Client: The target is the regulatory protein RecX from Chloroflexota: MPVVTAVEVQKRSKERVNIYLDGSYAFSLNIVDAASLRTGQSLSDSEIAAMRGEDAVVRAVDSAARFLGHRPRSVSEVRRNLKDKEFDAGIIDAAIERLERMGYLDDTAFAQYWVENRIQFKPLGSSALRFELRQKGISDAVIQHALADLNDQHGARQAAEPLLRRMRGTHRRTAWQKLSTTLARRGFAFEDVRAALDELFQDVEADDDTFFAGEDDDTEHEP

The starting nanobody, numbered sequentially, is: QVQLVETGGGLVQAGGSLRLSCAASGRTIILLPIAWFRQAPGTEREFVALIEIFGSTSYADSVKGRFVISRDNDKNMAYLQMNSLKSEDTAIYYCGAGFSDDGYDYTDEDEYLYWGQGTQVTVSS

Structure prediction before any mutation:
């Protein structure tokens, strides 16, 4: 059985130590995990493998925690992040399992967050939201649940309202066509676009019946 | 939807302490950064403190060393311990939660998804 011959703090990291077995470098550990090791101690191959495996999982969890610091992430996002940092697949699986048990990974909670974030900051229709959530690796069942109470007509109105305010004085038909095209590109279905724009246009005209250009105004502006 | 309710405000003499609470309902806050903002009459809301998902904290310069933000995910609560209060701390205090993006400008109130109704803190001389 190999014998610990040195435990040396790394030059670049005071939190990590190098373990020497039988005079040769063997592996590194976090200084806390190495605290029970001493020179002259024998370690079996299975003890060495277990120490290296646990250290790798701890490092993967710590890496994912930094990625999770500001917002929820999907399991797929964390898996890709850890893969890009070259953690082994078995280590990634173990890290994800720990994060799920601690409550820091939850695809249902992520999907709800994503939908609410988009409604408030980047209104999208249900089809675009479904596409984004699929790209994040969210299952169809979770997506269906997250979108269940979404009101696409209301979302379409919210997306269109600031854009319409900048179209004061334009032709009513032209404004409708431009907004309809924009909302379709944002993933809103035609029925919801039509309902939202009909309501919104009626509201701005009720507030100001000269909001849009009249036929006479267009005739005067077309030489 | 997350609903936030602030409590613990009131009248306190300068130099005194108060502890504000932010109770969340609807969903757990474990996946949400939590911040406190305040608004004095005639001003915009200003940033006070942030606690991130894994517990890292940030403070406005005007409150650093006097205020401590904390969270209790099991109780779905966040707290602001306010010590050494000054008259300029008088404001309505608001609890905000959840970033629109990665929270690069966490001092901007427009970065936050959810807000409480606020609780009044008045510091008398």
């Amino acid at each position: 059985m190999p014998v610990v011959t040195a435990v040396e703090v790394q030059k670049r990291s005071k939190e990590r130590v190098n373990i020497y077995l039988d005079g040769s470098y063997a592996f590194s550990l976090n200084i806390v995990d190495a605290a029970s090791l001493r020179t002259g101690q024998s370690l079996s191959d299975s003890e060495i493998a277990a120490m290296r495996g646990e250290d790798a999982v701890v490092r993967a969890v710590d890496s994912a925690a930094r990625f999770l610091g500001h917002r929820p992430r999907s399991v797929s996002e964390v898996r890709r992040n850890l893969k890009d940092k070259e953690f082994d697949a078995g280590i990634i699986d173990a890290a994800i399992e720990r994060l799920e048990r601690m409550g820091y990974l939850d695809d249902t909670a992520f999907a709800q967050y994503w939908v609410e974030n988009r409604i408030q900051f980047k209104p999208l229709g249900s089809s675009a939201l479904r596409f984004e959530l699929r790209q994040k690796g969210i299952s169809d069942a979770v997506i269906q649940h997250a979108l269940a109470d979404l009101n696409d007509q209301h979302g379409a109105r919210q997306a269109a309202e600031p854009l319409l305010r900048r179209m004061r004085g334009t032709h009513r038909r032209t404004a409708w066509q431009k907004l309809s095209t924009t909302l379709a590109r944002r993933g809103f279905a035609f029925e919801d676009v039509r309902a939202a724009l009909d309501e919104l246009f009626q509201d701005v005209e009720a507030d100001d019946d000269t909001f849009f250009a009249g036929e006479d105004d267009d005739t005067e502006h077309e030489p | 939807q997350v609903q936030l309710v602030e409590t613990g405000g009131g009248l306190v003499q300068a130099g005194g302490s108060l502890r504000l609470s932010c109770a969340a309902s609807g969903r757990t806050i474990i996946l949400l950064p939590i911040a406190w903002f305040r608004q004095a009459p005639g001003t915009e809301r200003e940033f006070v403190a942030l606690i991130e998902i894994f517990g890292s904290t940030s403070y406005a310069d005007s409150v650093k060393g006097r205020f401590v933000i904390s969270r209790d995910n099991d109780k779905n609560m966040a707290y602001l311990q306010m010590n050494s209060l000054k008259s300029e701390d008088t404001a309505i205090y608001y609890c905000g939660a959840g970033f629109s993006d990665d929270g690069y400008d966490y001092t901007d109130e427009d970065e936050y998804l959810y807000w409480g109704q606020g609780t009044q803190v008045t510091v008398s001389s």

Consultant: All structures and binding changes here are computed predictions, not measurements.

Client: How does binding shift, if at all, with the nanobody's Ile53 to Ser?

Consultant: It is predicted to shift sharply downward. Ile53, in CDR2, lies against the target's Gly69, Arg71 and Tyr104, with a backbone hydrogen bond to Gly69. The mutant has no reliable docked structure; small, polar serine probably cannot fill that space.

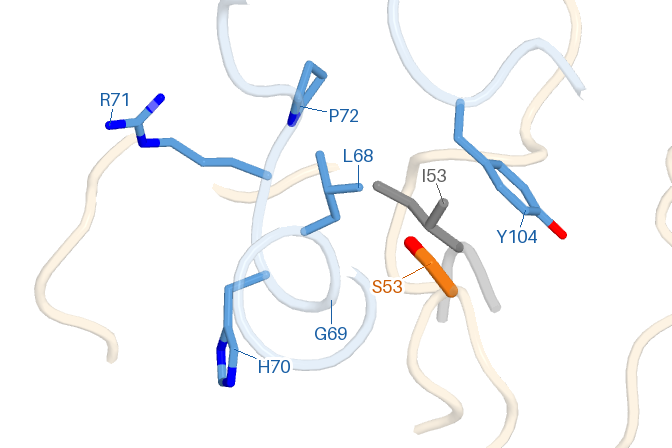
Ile53 to Ser near the target's Gly69, Arg71 and Tyr104, with the old side chain gray, the new orange and target residues blue. Here and below, any dashes link polar atoms that lie close in one sampled model; the text follows the consensus of the predictions, so the two can differ.

Client: Does Leu113 to Val leave binding intact?

Consultant: No, it impairs predicted binding. This CDR3 leucine rests on the target's helical Tyr113, Asn117, Gln120 and Phe121. Valine's placement is uncertain, but it may be too short to span them.

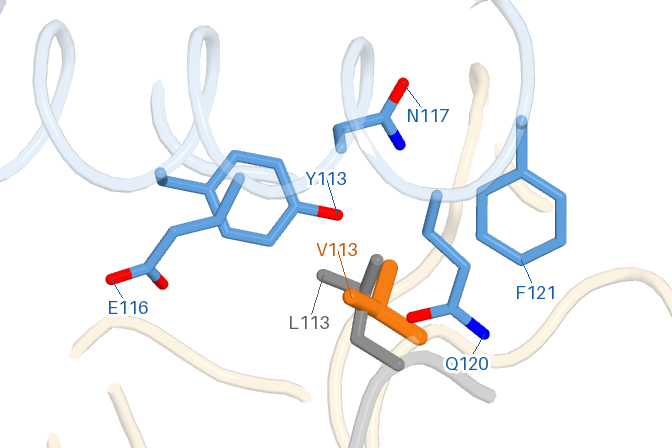
Leu113 to Val beside the target's Tyr113, Asn117, Gln120 and Phe121.

Client: Does Ile53 to Leu leave binding unchanged?

Consultant: Yes, about unchanged in the prediction. Leucine keeps only the contact with the target's Tyr104, while the binder's Leu32 picks up the target's Pro72 and Tyr113. Given serine's result, hydrophobic bulk seems to matter here. Ile53 stays.

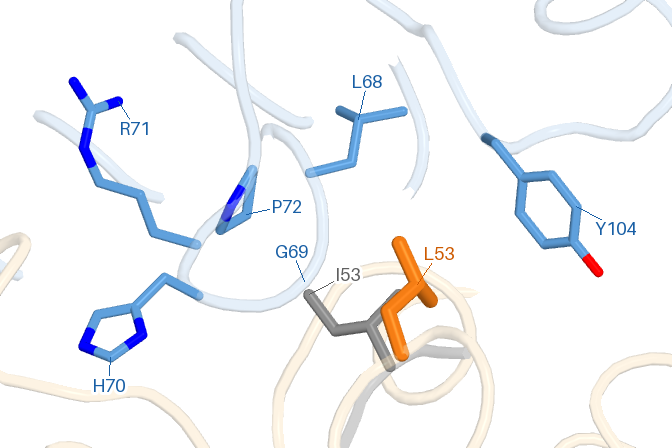
Ile53 to Leu near the target's Gly69 and Tyr104.

Client: Is Leu31 to Met an upgrade over the current lead?

Consultant: Yes, a large predicted upgrade, and it becomes the current lead. Both side chains, in CDR1, touch the target's Pro72 and Tyr104. Nearby, the binder gains packing against Pro72 and Leu68 but loses hydrogen bonds to Gly69 and His70. That trade hardly explains the gain; longer, flexible methionine may simply fit better.

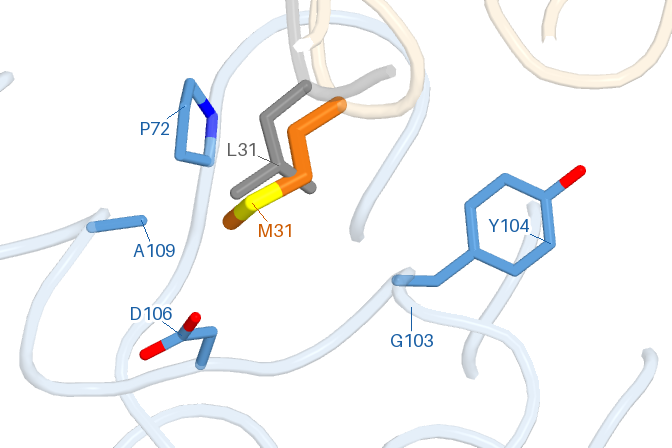
Leu31 to Met by the target's Pro72 and Tyr104.

Client: True or false: Pro33 to Ile changes binding very little.

Consultant: False; predicted binding deteriorates badly. Pro33, in CDR1, leans on the target's His70. The mutant cannot be placed confidently, so contacts offer no explanation.

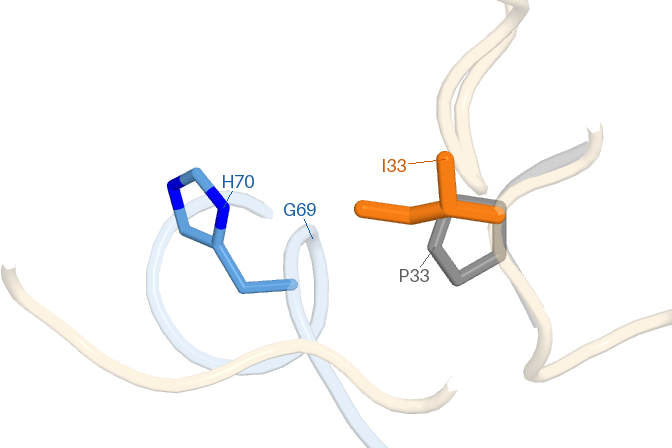
Pro33 to Ile, overlaid on the earlier design's pose, near the target's Gly69 and His70.

Client: How do Met31 to Val, Phe54 to Trp and Asp102 to His together alter recognition?

Consultant: Modelled recognition worsens greatly, leaving no dependable pose. Beyond Met31's packing, the edits put at risk CDR2 Phe54's seat on the target's Ala65, Leu68 and Tyr104, and CDR3 Asp102's salt bridges to the target's Arg71 and Arg73. No single edit can be blamed.

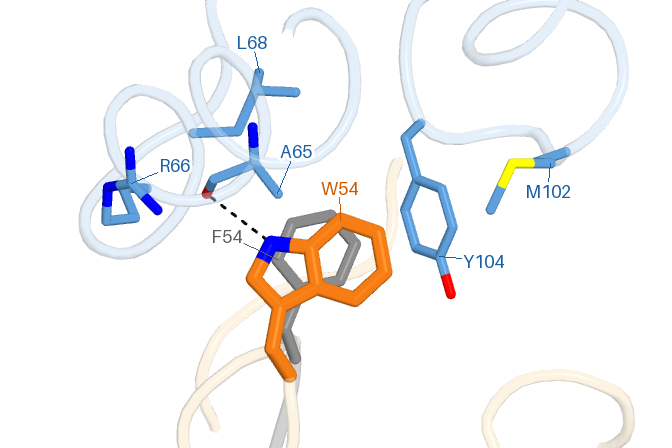
Phe54 to Trp near the target's Ala65, Leu68 and Tyr104.

Client: Which way does binding shift, if any, with Arg27 to Gln?

Consultant: Downward, by prediction. Arg27, in CDR1, contacts the target's Gln112 and forms a salt bridge with its Glu116. Neutral glutamine only grazes Ala109 and Gln112, so the lost charge pair is the likely cost.

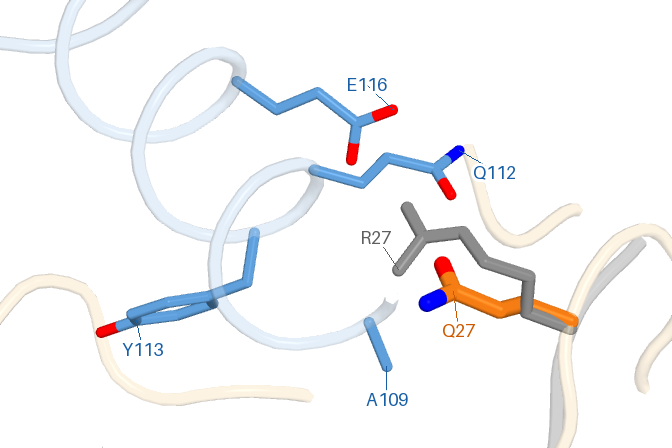
Arg27 to Gln near the target's Ala109, Gln112 and Glu116.

Client: Do Ser100 to Phe, Asp102 to Gln and Asp110 to Met leave binding intact?

Consultant: No, these CDR3 edits severely impair predicted binding, and no clear pose emerges. Ser100 has a backbone hydrogen bond to the target's Asn117 and touches its Phe121, which Asp110 merely brushes. Crowding at 100 or losing Asp102's charge could each contribute.

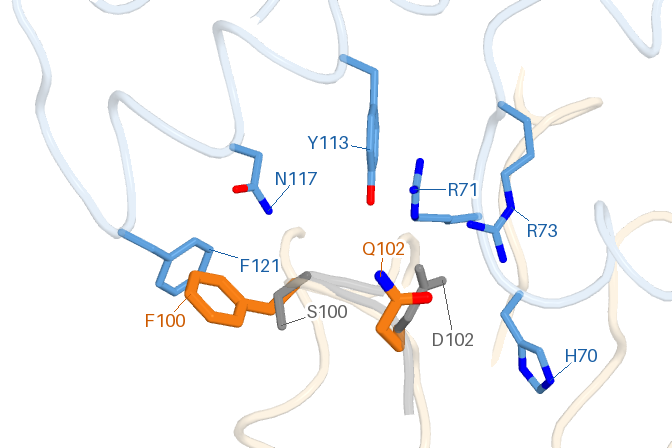
Ser100 to Phe and Asp102 to Gln near the target's Arg71, Arg73, Asn117 and Phe121.

Client: Is binding unchanged with Pro33 to Asp?

Consultant: No, expected binding goes far down, with no trustworthy pose. A charge may be unwelcome where proline meets the target's His70, though that would not explain isoleucine's drop.

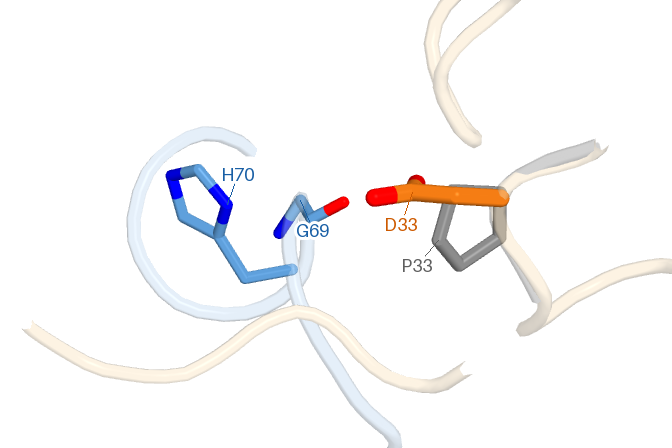
Pro33 to Asp, overlaid on the earlier design's pose, near the target's Gly69 and His70.

Client: Is combining Pro33 to Tyr, Glu52 to Leu and Leu113 to Trp an upgrade?

Consultant: No, it's a steep predicted downgrade, and docking is unresolved. Glu52, in CDR2, scarcely reaches the target's Gly69. The large rings at 33 and 113 might crowd existing contacts, but the effects cannot be separated.

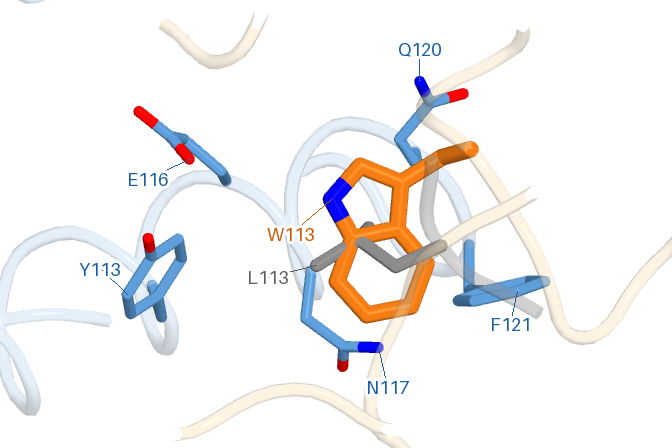
Leu113 to Trp beside the target's Tyr113, Asn117, Gln120 and Phe121.

Client: True or false: Tyr106 to Pro makes little difference to binding.

Consultant: False; predicted binding improves, making this the current lead. Neither residue at this CDR3 position steadily touches the target, so proline may act by reshaping the loop. The binder's Arg27 and Thr28 gain hydrogen bonds to the target's Gln112 and Tyr113, respectively, while its Phe99 and Ser100 lose some contacts.

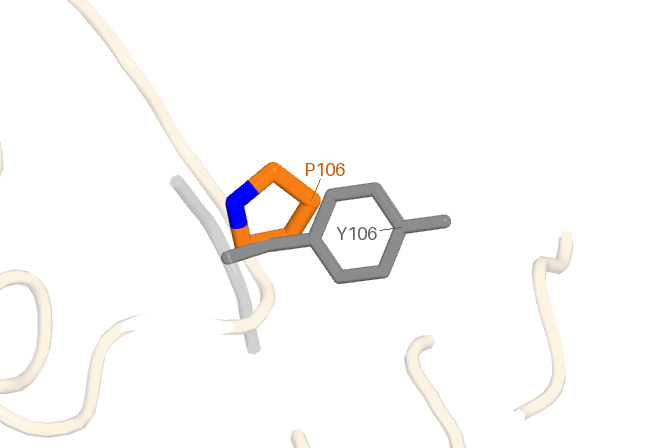
Tyr106 to Pro, with no target residue close enough to draw.

Client: How does Asp101 to Glu alter recognition?

Consultant: Computed recognition is essentially unchanged. Both acids, in CDR3, form a salt bridge with the target's Arg118, and glutamate also reaches its Trp114. Charge seems to matter more than length. Asp101 stays.

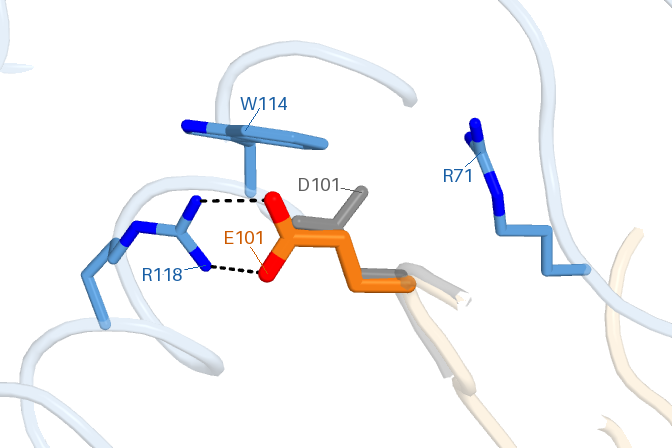
Asp101 to Glu near the target's Trp114 and Arg118.

Client: How does binding shift with Pro33 to Ile, Tyr104 to Glu and Asp110 to Asn?

Consultant: It is predicted to shift upward, and this mutant becomes the current lead. Ile33 keeps proline's contact with the target's His70. In CDR3, position 104 still has no steady partner and 110 still just skims the target's Phe121. The binder's Ile53 regains its backbone bond to Gly69 and packs against Arg71 and Pro72. No edit earns individual credit, but Ile33 fared badly alone in an earlier lead, so its effect apparently depends on context.

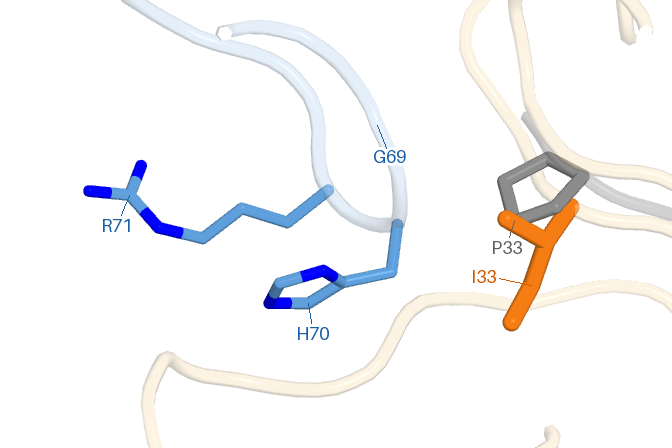
Pro33 to Ile near the target's Gly69, His70 and Arg71.

Client: Does binding stay intact with Ile53 to Phe, Leu113 to Tyr and Tyr114 to Arg?

Consultant: No, modelled binding is heavily impaired, with no settled pose. Rings replace two well-seated aliphatic side chains, and CDR3 loses the tyrosine that touches the target's Tyr113 and hydrogen-bonds to its Glu116. Any of these could be responsible.

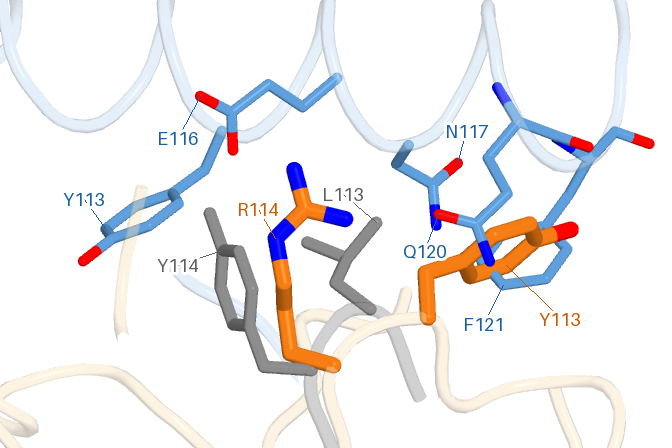
Leu113 to Tyr and Tyr114 to Arg, overlaid on the earlier design's pose, near the target's Tyr113, Glu116 and Phe121.

Client: Does Asp102 to Trp leave binding unchanged?

Consultant: No, predicted binding falls steeply. The salt bridges to the target's Arg71 and Arg73 vanish, and tryptophan lies against its Trp114 and Arg118 instead. Packing apparently cannot replace an acid facing these arginines.

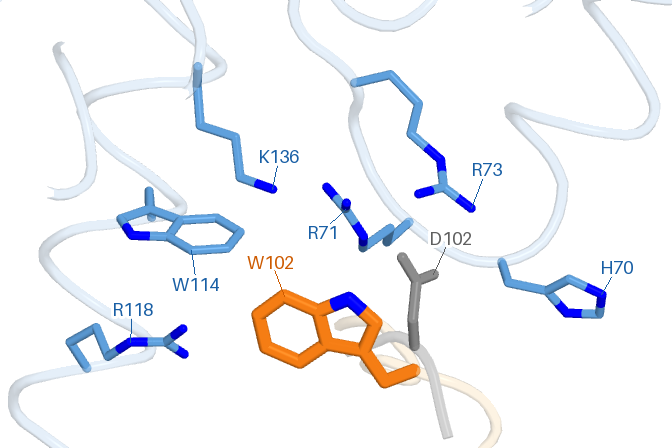
Asp102 to Trp among the target's Arg71, Arg73, Trp114 and Arg118.

Client: Are Leu32 to Trp, Phe54 to Ile and Asp102 to Asn together an upgrade?

Consultant: No, they're a predicted downgrade. In CDR1, Trp32 gives up leucine's contact with the target's Tyr113 and only brushes Pro72. Ile54 keeps the target's Ala65 but loses Met102 and Tyr104, and Asn102 forms neither salt bridge. All three losses may contribute.

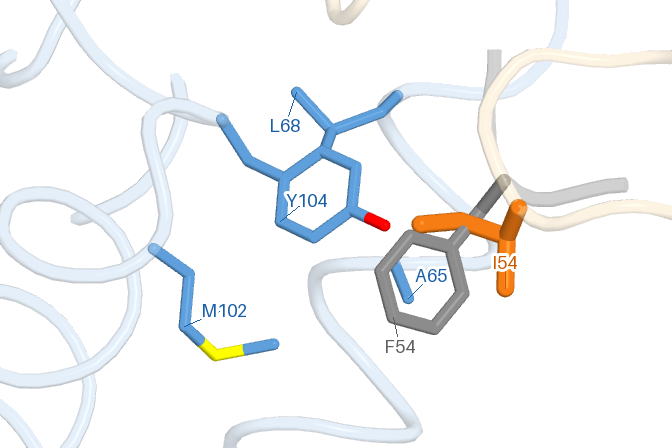
Phe54 to Ile near the target's Ala65, Met102 and Tyr104.

Client: Which design comes out best?

Consultant: The one carrying Leu31 to Met, Pro33 to Ile, Tyr104 to Glu, Tyr106 to Pro and Asp110 to Asn. It has a confidently modelled interface and is predicted to bind far better than the start: QVQLVETGGGLVQAGGSLRLSCAASGRTIIMLIIAWFRQAPGTEREFVALIEIFGSTSYADSVKGRFVISRDNDKNMAYLQMNSLKSEDTAIYYCGAGFSDDGEDPTDENEYLYWGQGTQVTVSS

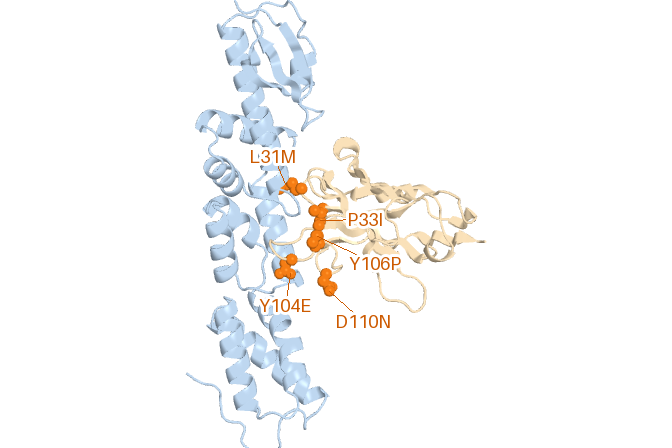
The final complex, with the target pale blue, the binder pale orange and side chains changed from the start as orange spheres.

Client: What does this target want from a binder?

Consultant: The predictions favor hydrophobic packing flanked by matched charges. Around the target's Pro72 and Tyr104, they favor methionine at binder position 31, which finally also reaches the target's Asp106, Ala109 and Phe110, and isoleucine or leucine at 53. Phe54 adjoins these, although it is never changed alone.

Along the target's helix from Tyr113 to Phe121, the binder's Leu113 is preferred to valine, with its Phe99 and Tyr114 adding aromatic contacts. For charge, the predictions favor binder Arg27 opposite the target's Glu116, either acid at 101 opposite Arg118, and Asp102 opposite Arg71 and Arg73. Proline at binder position 106 seems to help indirectly.

They argue against neutralizing 27 or 102, shrinking 53 or 113, and placing aspartate at 33, where even isoleucine is tolerated only alongside other edits.